Researcher: The target is a bacterial DUF1108 family protein: MYYKTDDVCQKIINVDGFDFRLRVKKRAYSVEIVVLDHEGNSIDGILVSDENDLYTALDILKQSIYEWIGY

The starting antibody Fv, its heavy (H:) and light (L:) chains each numbered sequentially, is: VH: QVQLVQSGAEVKKPGASVKVSCKASGYNVTLRFIHWVRQAPGQRLEWMGDIILSTGATGYNQKFKGRVTITRDTSASTAYMELSSLRSEDTAVYYCARARNFRLDSWGQGTLVTVSS VL: DIVMTQSPLSLPVTPGEPASISCRSRQSLLRSDGDILLAWYLQKPGQSPQLLIYKASNRFSGVPDRFSGSGSGTDFTLKISRVEAEDVGVYYCFQHLDDPPTFGGGTKLEIK

The two are predicted to dock like this:
């Protein structure tokens, strides 16, 4: 049985009372972080060098979340 | 409205090193990757590596690992790409570009590096 | 590396006529969330590349609506409904689905 790697690391974050999903996926040279809305549509994404940069990536992605909310 | 301004053209001899700078300005530019892409005469664009200005985290194309070093000065909002052990085939225009949501949406003006004896 | 193949290599066009540029990727560029991580760039003579289309079909801010992108999976098309003289240059497709990101070989659009 071959197990496929997928978006197993998901986290719910709350911004201004709205919940969003973060999807974290490891790539060959980077870590991909995507913010999803409640319907599973991507709002924005970023690549970082490794998993240690995840909260820095959250700060970056919060701007796109604010734009999506309508600020 | 991100702007990327690169250092001027360089002429180098084989075996030397070159360091190209890319000064970034604009909203939240230090929190996104700056990518380095080169284009040899008549050739396609080729990705070299990237850096986040705020943390200094880097990624490299394996083709260039060992010869390319990407660094930054966060207080100056500037990324640097240094290519060592230059050869004539390294003659190219070197670009920096800002990535947002998996696309390179702002590009520097390019820096011609000529490697000749 | 995901190989990106463009055709034609050169495309002479009379002003006012449509143009169509093809890009084929060796692997699907469709991500699990439905996004297609394919972009189109134009490099005008003597200039740096500029973004035209992202996610296969979305026009970047300020790009005229005569430019459109389409395709899914591995086959993509950039169309210009009426070519203008300012559209001259080399067009590149680009994938960022996987590392390293890669460009197509380019299509040179020329006025004949």

Modeller: Every structure and effect on binding described here comes from computation, not experiment.

Researcher: The first step pairs H:L31Q with L:D99E. In CDR-H1, H:Leu31 grazes target Ile60. In CDR-L3, L:Asp99 salt-bridges target Arg27 and hydrogen-bonds to Tyr29 and Ser30. Is this a gain or a loss for binding?

Modeller: A large predicted loss, with no reliable pose. Glutamate keeps the charge but may be too long for that hydrogen-bond network, though either mutation could be responsible.

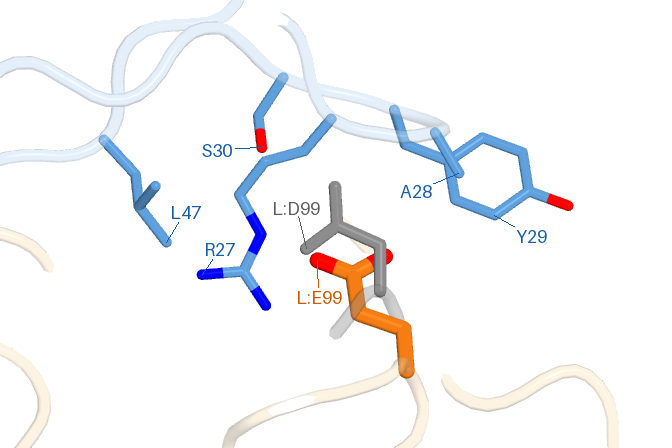
L:D99E is shown with the old side chain gray, the new one orange, and target residues including Arg27, Tyr29 and Ser30 blue. Throughout, dashed lines are the polar contacts of just the one model drawn; the text counts only contacts that most of the models share.

Researcher: L:L37Y replaces a CDR-L1 leucine that brushes target Arg27, and L:D99Y replaces that same aspartate. Where does this land relative to the baseline, still the starting design?

Modeller: Below it in the prediction, and its placement is uncertain. Tyrosine cannot supply the salt bridge to target Arg27, which may contribute.

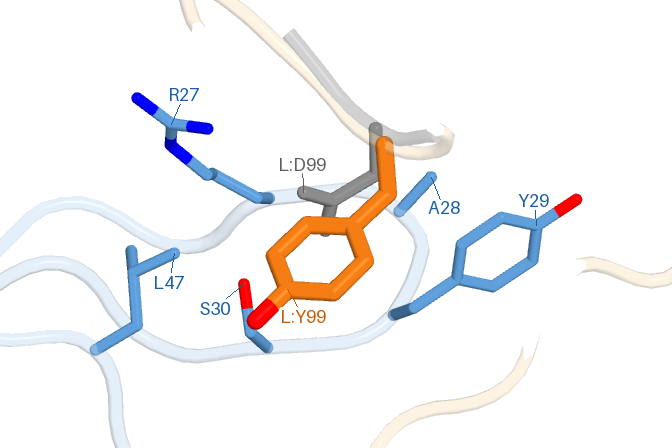
L:D99Y is overlaid on the earlier pose beside target Arg27, Tyr29 and Ser30.

Researcher: H:L31I alters the leucine near target Ile60, and L:D33Y replaces a CDR-L1 aspartate salt-bridged to target Arg23. Does this reduce binding?

Modeller: Yes, predicted binding falls. No dependable pose emerges, but losing that charge pair is a plausible cause.

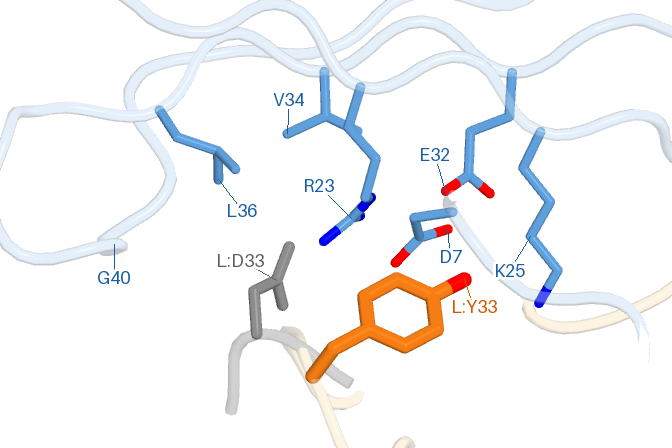
L:D33Y is overlaid on the earlier pose near target Arg23 and Leu36.

Researcher: Take H:I52F with L:R31D. H:Ile52, in CDR-H2, has no stable contact; L:Arg31, in CDR-L1, salt-bridges target Glu32 and lies against Val34, near Arg23. Better, worse or the same?

Modeller: Far worse, as modelled, with no trustworthy pose. Aspartate might repel target Glu32 where arginine attracts it, but this step cannot separate the mutations.

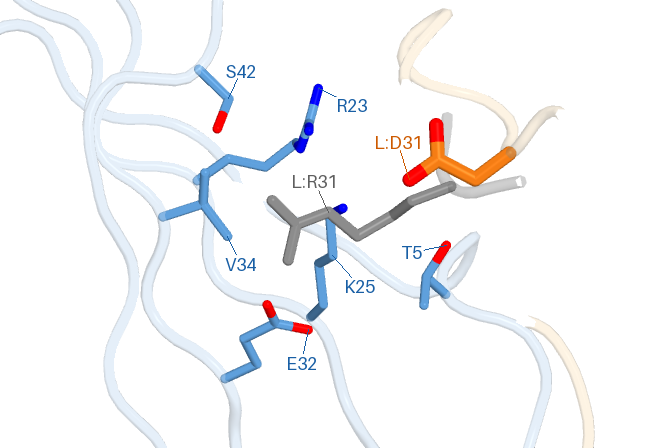
L:R31D appears with target Arg23, Glu32 and Val34.

Researcher: Now H:I52F comes with H:T55S, at a CDR-H2 threonine resting against target Thr56. A gain or a loss?

Modeller: A predicted gain, and both mutations enter the baseline. H:Phe52 packs against target Val48 and Ser49, H:Ser55 hydrogen-bonds to target Ser49, and H:Phe102 reaches target Arg27. The ring may fill space isoleucine leaves empty. Together the new contacts seem to outweigh losses that include H:Arg100's salt bridge to target Glu67. This also casts suspicion on L:R31D in the previous step.

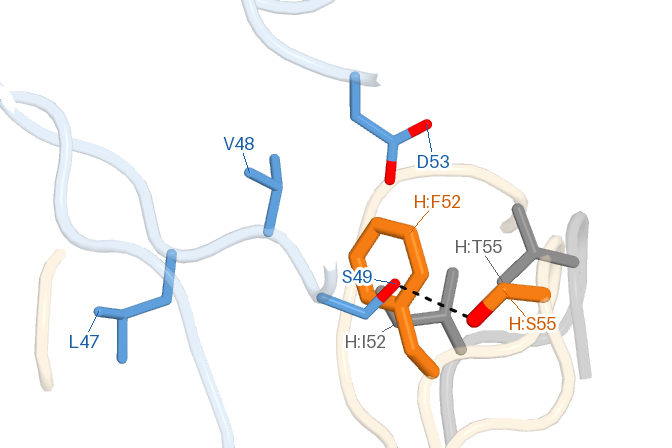
H:I52F and H:T55S appear near target Val48 and Ser49, with the old binder overlaid on the new pose.

Researcher: Next are H:R32S and H:F102W. H:Arg32, in CDR-H1, now only skims target Ile46 and Ile60. H:Phe102, in CDR-H3, nestles against target Arg27, Glu32, Gly45 and Leu47. Where does this land?

Modeller: Far below the baseline, by prediction, without a settled pose. Tryptophan may be too bulky for that site, although losing the arginine could also matter.

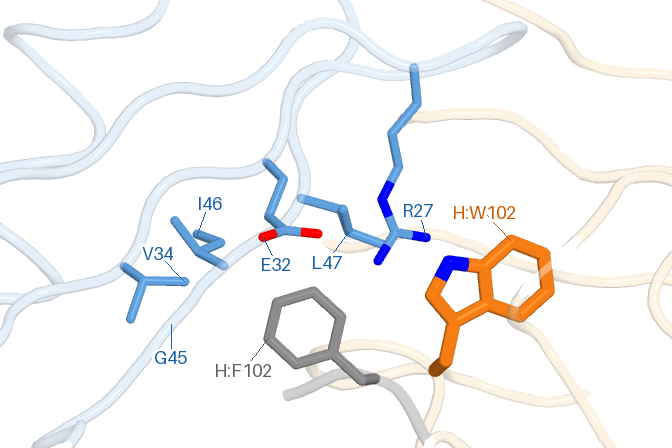
H:F102W is overlaid on the earlier pose among target Glu32, Gly45 and Leu47.

Researcher: H:L31I returns with L:P100F. H:Leu31 contacts target Ile60, and L:Pro100, in CDR-L3, contacts target Tyr29. Does the pair reduce binding?

Modeller: Yes, it is expected to. Yet both contacts persist, H:Ile31 adds target Thr56, L:Phe100 adds target Ala28, and H:Asp50 hydrogen-bonds to target Tyr29. The contacts do not explain the decline.

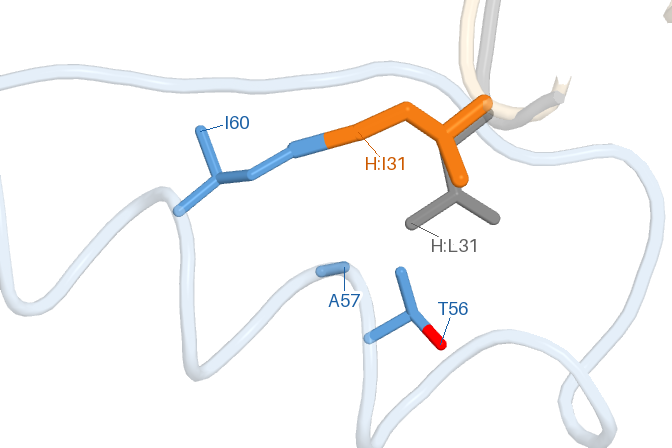
H:L31I appears with target Thr56, Ala57 and Ile60.

Researcher: H:F102K replaces the ring against target Leu47, and L:D33L replaces the aspartate contacting target Arg23 and Leu36. Better, worse or the same?

Modeller: Far worse in the computation, with the pose unresolved. Lysine would put positive charge near target Arg27 in place of a flat hydrophobic face, and leucine cannot salt-bridge target Arg23. Either could hurt.

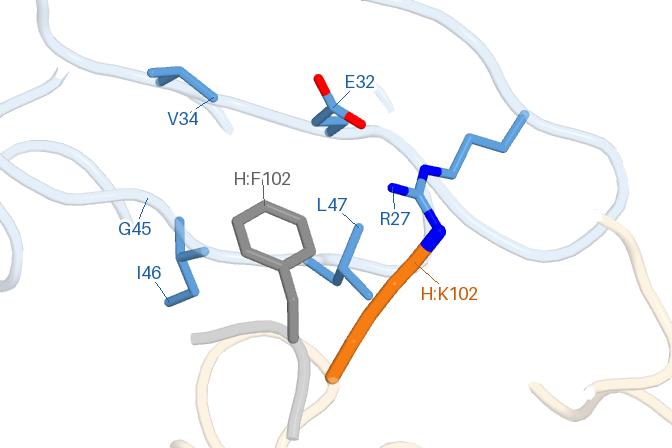
H:F102K is overlaid on the earlier pose near target Arg27, Glu32 and Leu47.

Researcher: L:D98E and L:D99G change neighbouring CDR-L3 aspartates. The first grazes target Arg27; the second engages target Arg27, Tyr29 and Ser30. Gain or loss?

Modeller: A large computed loss, with no clear placement. Glycine removes the carboxylate and may loosen the loop, and the adjacent glutamate apparently cannot compensate.

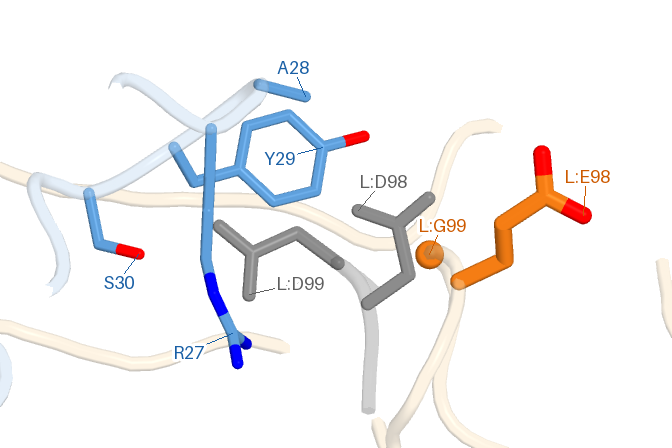
L:D98E and L:D99G are overlaid on the earlier pose beside target Arg27, Tyr29 and Ser30.

Researcher: H:F52E replaces the ring on target Val48 and Ser49, while L:P101V changes a CDR-L3 proline with no consistent contact. Where does this land?

Modeller: Far below the baseline, as predicted, and without a reliable pose. Burying a charge against valine is probably costly, and the proline may help shape its loop.

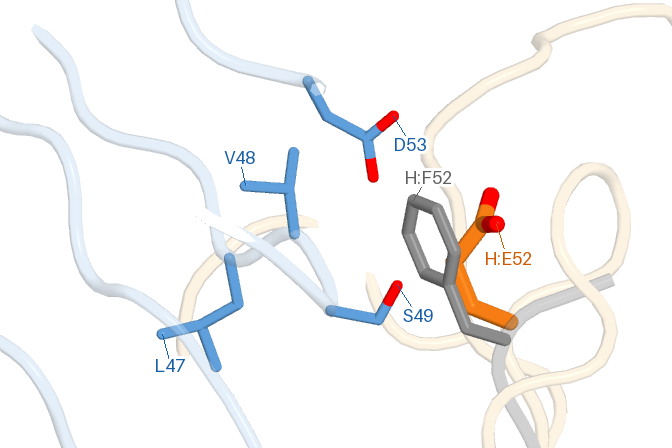
H:F52E is overlaid on the earlier pose near target Val48, Ser49 and Asp53.

Researcher: H:G59R changes a CDR-H2 glycine just reaching target Tyr29, and H:F102N changes the ring on target Gly45 and Leu47. Does this reduce binding?

Modeller: Yes, predicted binding drops sharply, and the pose is uncertain. Small, polar asparagine probably cannot reproduce the ring's packing; arginine may also crowd the glycine's position.

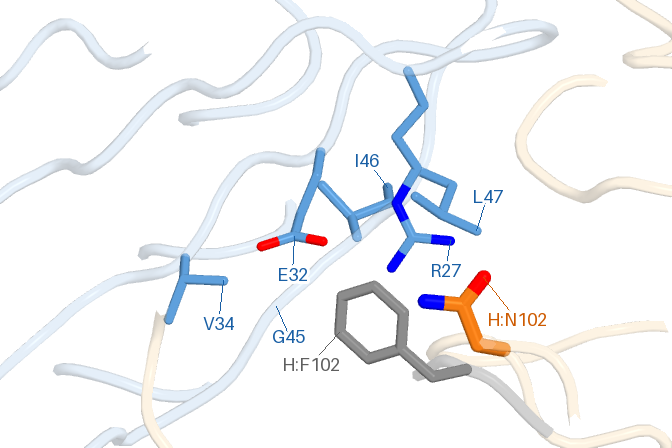
H:F102N is overlaid on the earlier pose among target Val34, Gly45 and Leu47.

Researcher: L:R31Y and L:D33S replace the CDR-L1 salt-bridge partners of target Glu32 and Arg23, respectively. Better, worse or the same?

Modeller: Far worse by prediction, with no dependable pose. Both replacements can hydrogen-bond, so this patch seems to need complementary charge beyond mere polarity.

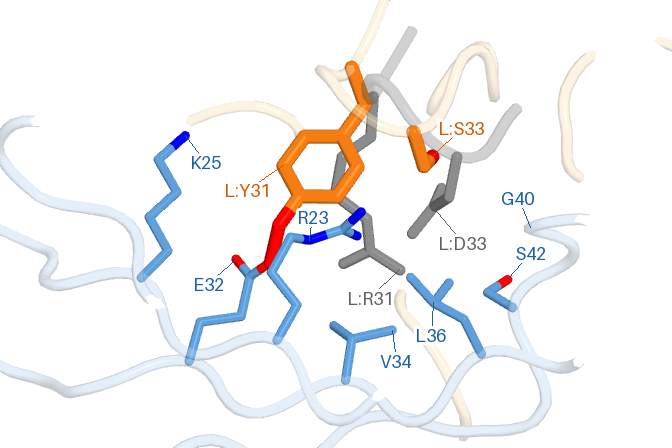
L:R31Y and L:D33S appear with target Arg23 and Glu32.

Researcher: H:G59D and H:F102D revisit the glycine near target Tyr29 and the ring against target Glu32 and Leu47. Gain or loss?

Modeller: A large modelled loss, leaving the placement unclear. H:Asp102 would sacrifice aromatic packing and might repel target Glu32, though H:Asp59 could share the blame.

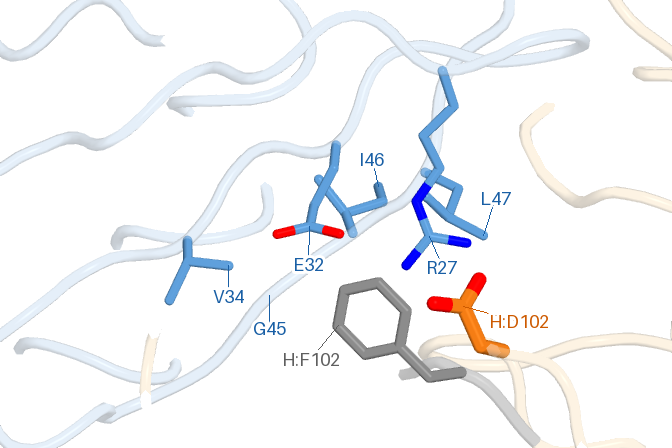
H:F102D is overlaid on the earlier pose beside target Glu32 and Leu47.

Researcher: H:S54V and H:A57G both lie in CDR-H2. H:Ser54 has no stable contact, and H:Ala57 brushes target Ser49. Where does this land?

Modeller: Above the baseline in the prediction, so both are kept. H:Val54 and H:Gly57 only graze target Thr56 and Asp53, respectively. However, H:Phe52 now packs against target Asp53 and H:Ser55 hydrogen-bonds to it, while H:Phe102 leaves target Arg27. The benefit may be indirect, with the loop settling differently.

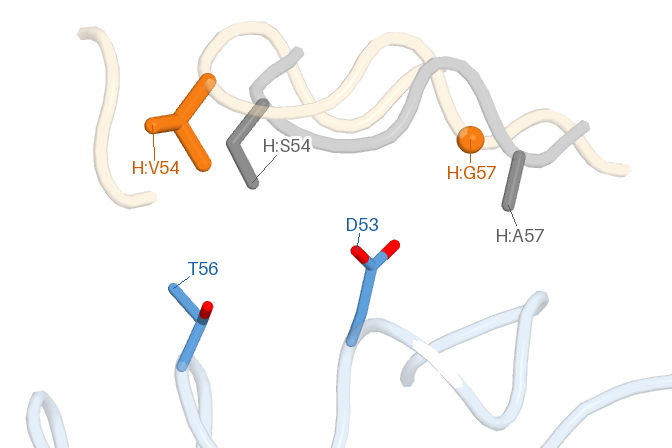
H:S54V and H:A57G appear near target Asp53 and Thr56, with the old binder overlaid on the new pose.

Researcher: H:G57Y replaces that glycine beside target Asp53, and L:P100F replaces the proline on target Tyr29. Does this reduce binding?

Modeller: Yes, greatly, according to the prediction, which gives no firm pose. Tyrosine may not fit where glycine sits, but L:P100F also features in an earlier decline.

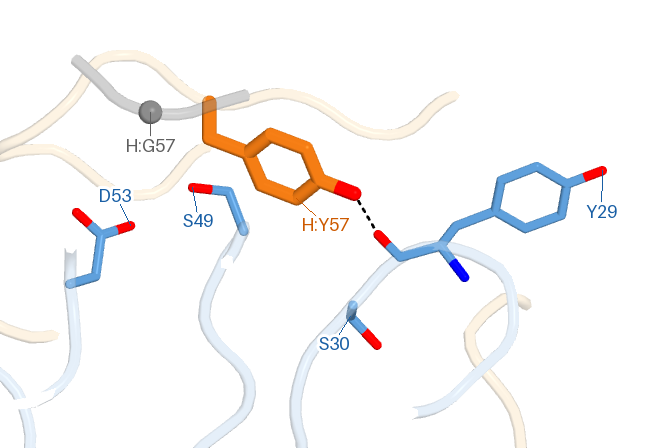
H:G57Y appears with target Tyr29, Ser49 and Asp53.

Researcher: H:F33N replaces a CDR-H1 ring lying against target Leu47 and Val48, and L:A56L changes a CDR-L2 alanine with no lasting contact. Better, worse or the same?

Modeller: Far better, as modelled, and both join the baseline. H:Asn33 hydrogen-bonds to the backbone of target Leu47, while L:Leu56 makes no consistent contact. An amide may suit that strand's backbone better than a ring does, though neither mutation is tried alone.

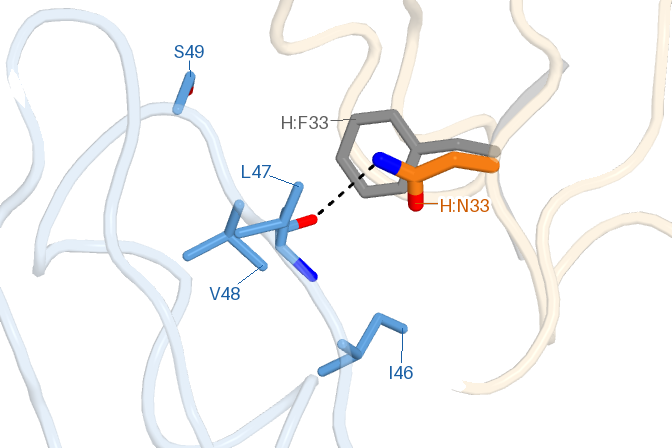
H:F33N appears with target Leu47 and Val48.

Researcher: Which design is best overall?

Modeller: The one carrying H:F33N, H:I52F, H:S54V, H:T55S, H:A57G and L:A56L. It has a confidently modelled interface and is predicted to bind far better than the start: VH: QVQLVQSGAEVKKPGASVKVSCKASGYNVTLRNIHWVRQAPGQRLEWMGDIFLVSGGTGYNQKFKGRVTITRDTSASTAYMELSSLRSEDTAVYYCARARNFRLDSWGQGTLVTVSS VL: DIVMTQSPLSLPVTPGEPASISCRSRQSLLRSDGDILLAWYLQKPGQSPQLLIYKLSNRFSGVPDRFSGSGSGTDFTLKISRVEAEDVGVYYCFQHLDDPPTFGGGTKLEIK

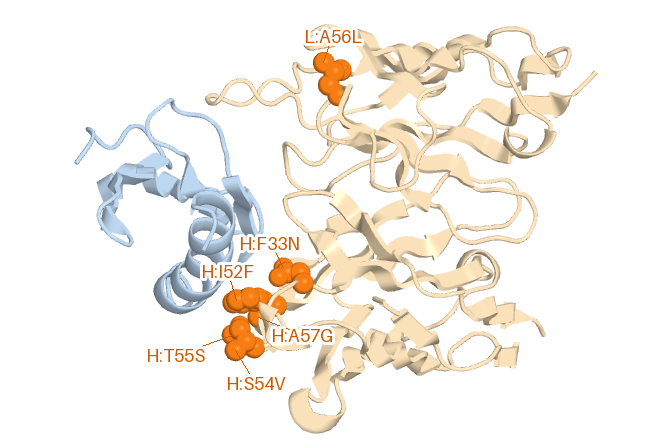
The final complex shows the target in pale blue, the binder in pale orange, and side chains differing from the start as orange spheres.

Researcher: What does this target want from a binder?

Modeller: The predictions favor complementary light-chain charges: L:Arg31 for target Glu32, L:Asp33 for target Arg23, and L:Asp99 for target Arg27 and its loop. They favor phenylalanine at two heavy-chain sites: H:Phe102 against target Val34 and Leu47, and H:Phe52 against target Ile46, Val48 and Ile60. Small polar side chains complete the fit, with H:Asn33 meeting target Leu47's backbone and H:Ser55 meeting target Asp53.

They argue against removing those charges, replacing H:Phe102 with something larger or polar, making H:Phe52 acidic, or putting aromatic rings at H:Gly57 or L:Pro100. Because every step pairs mutations, these single-position preferences remain inferences.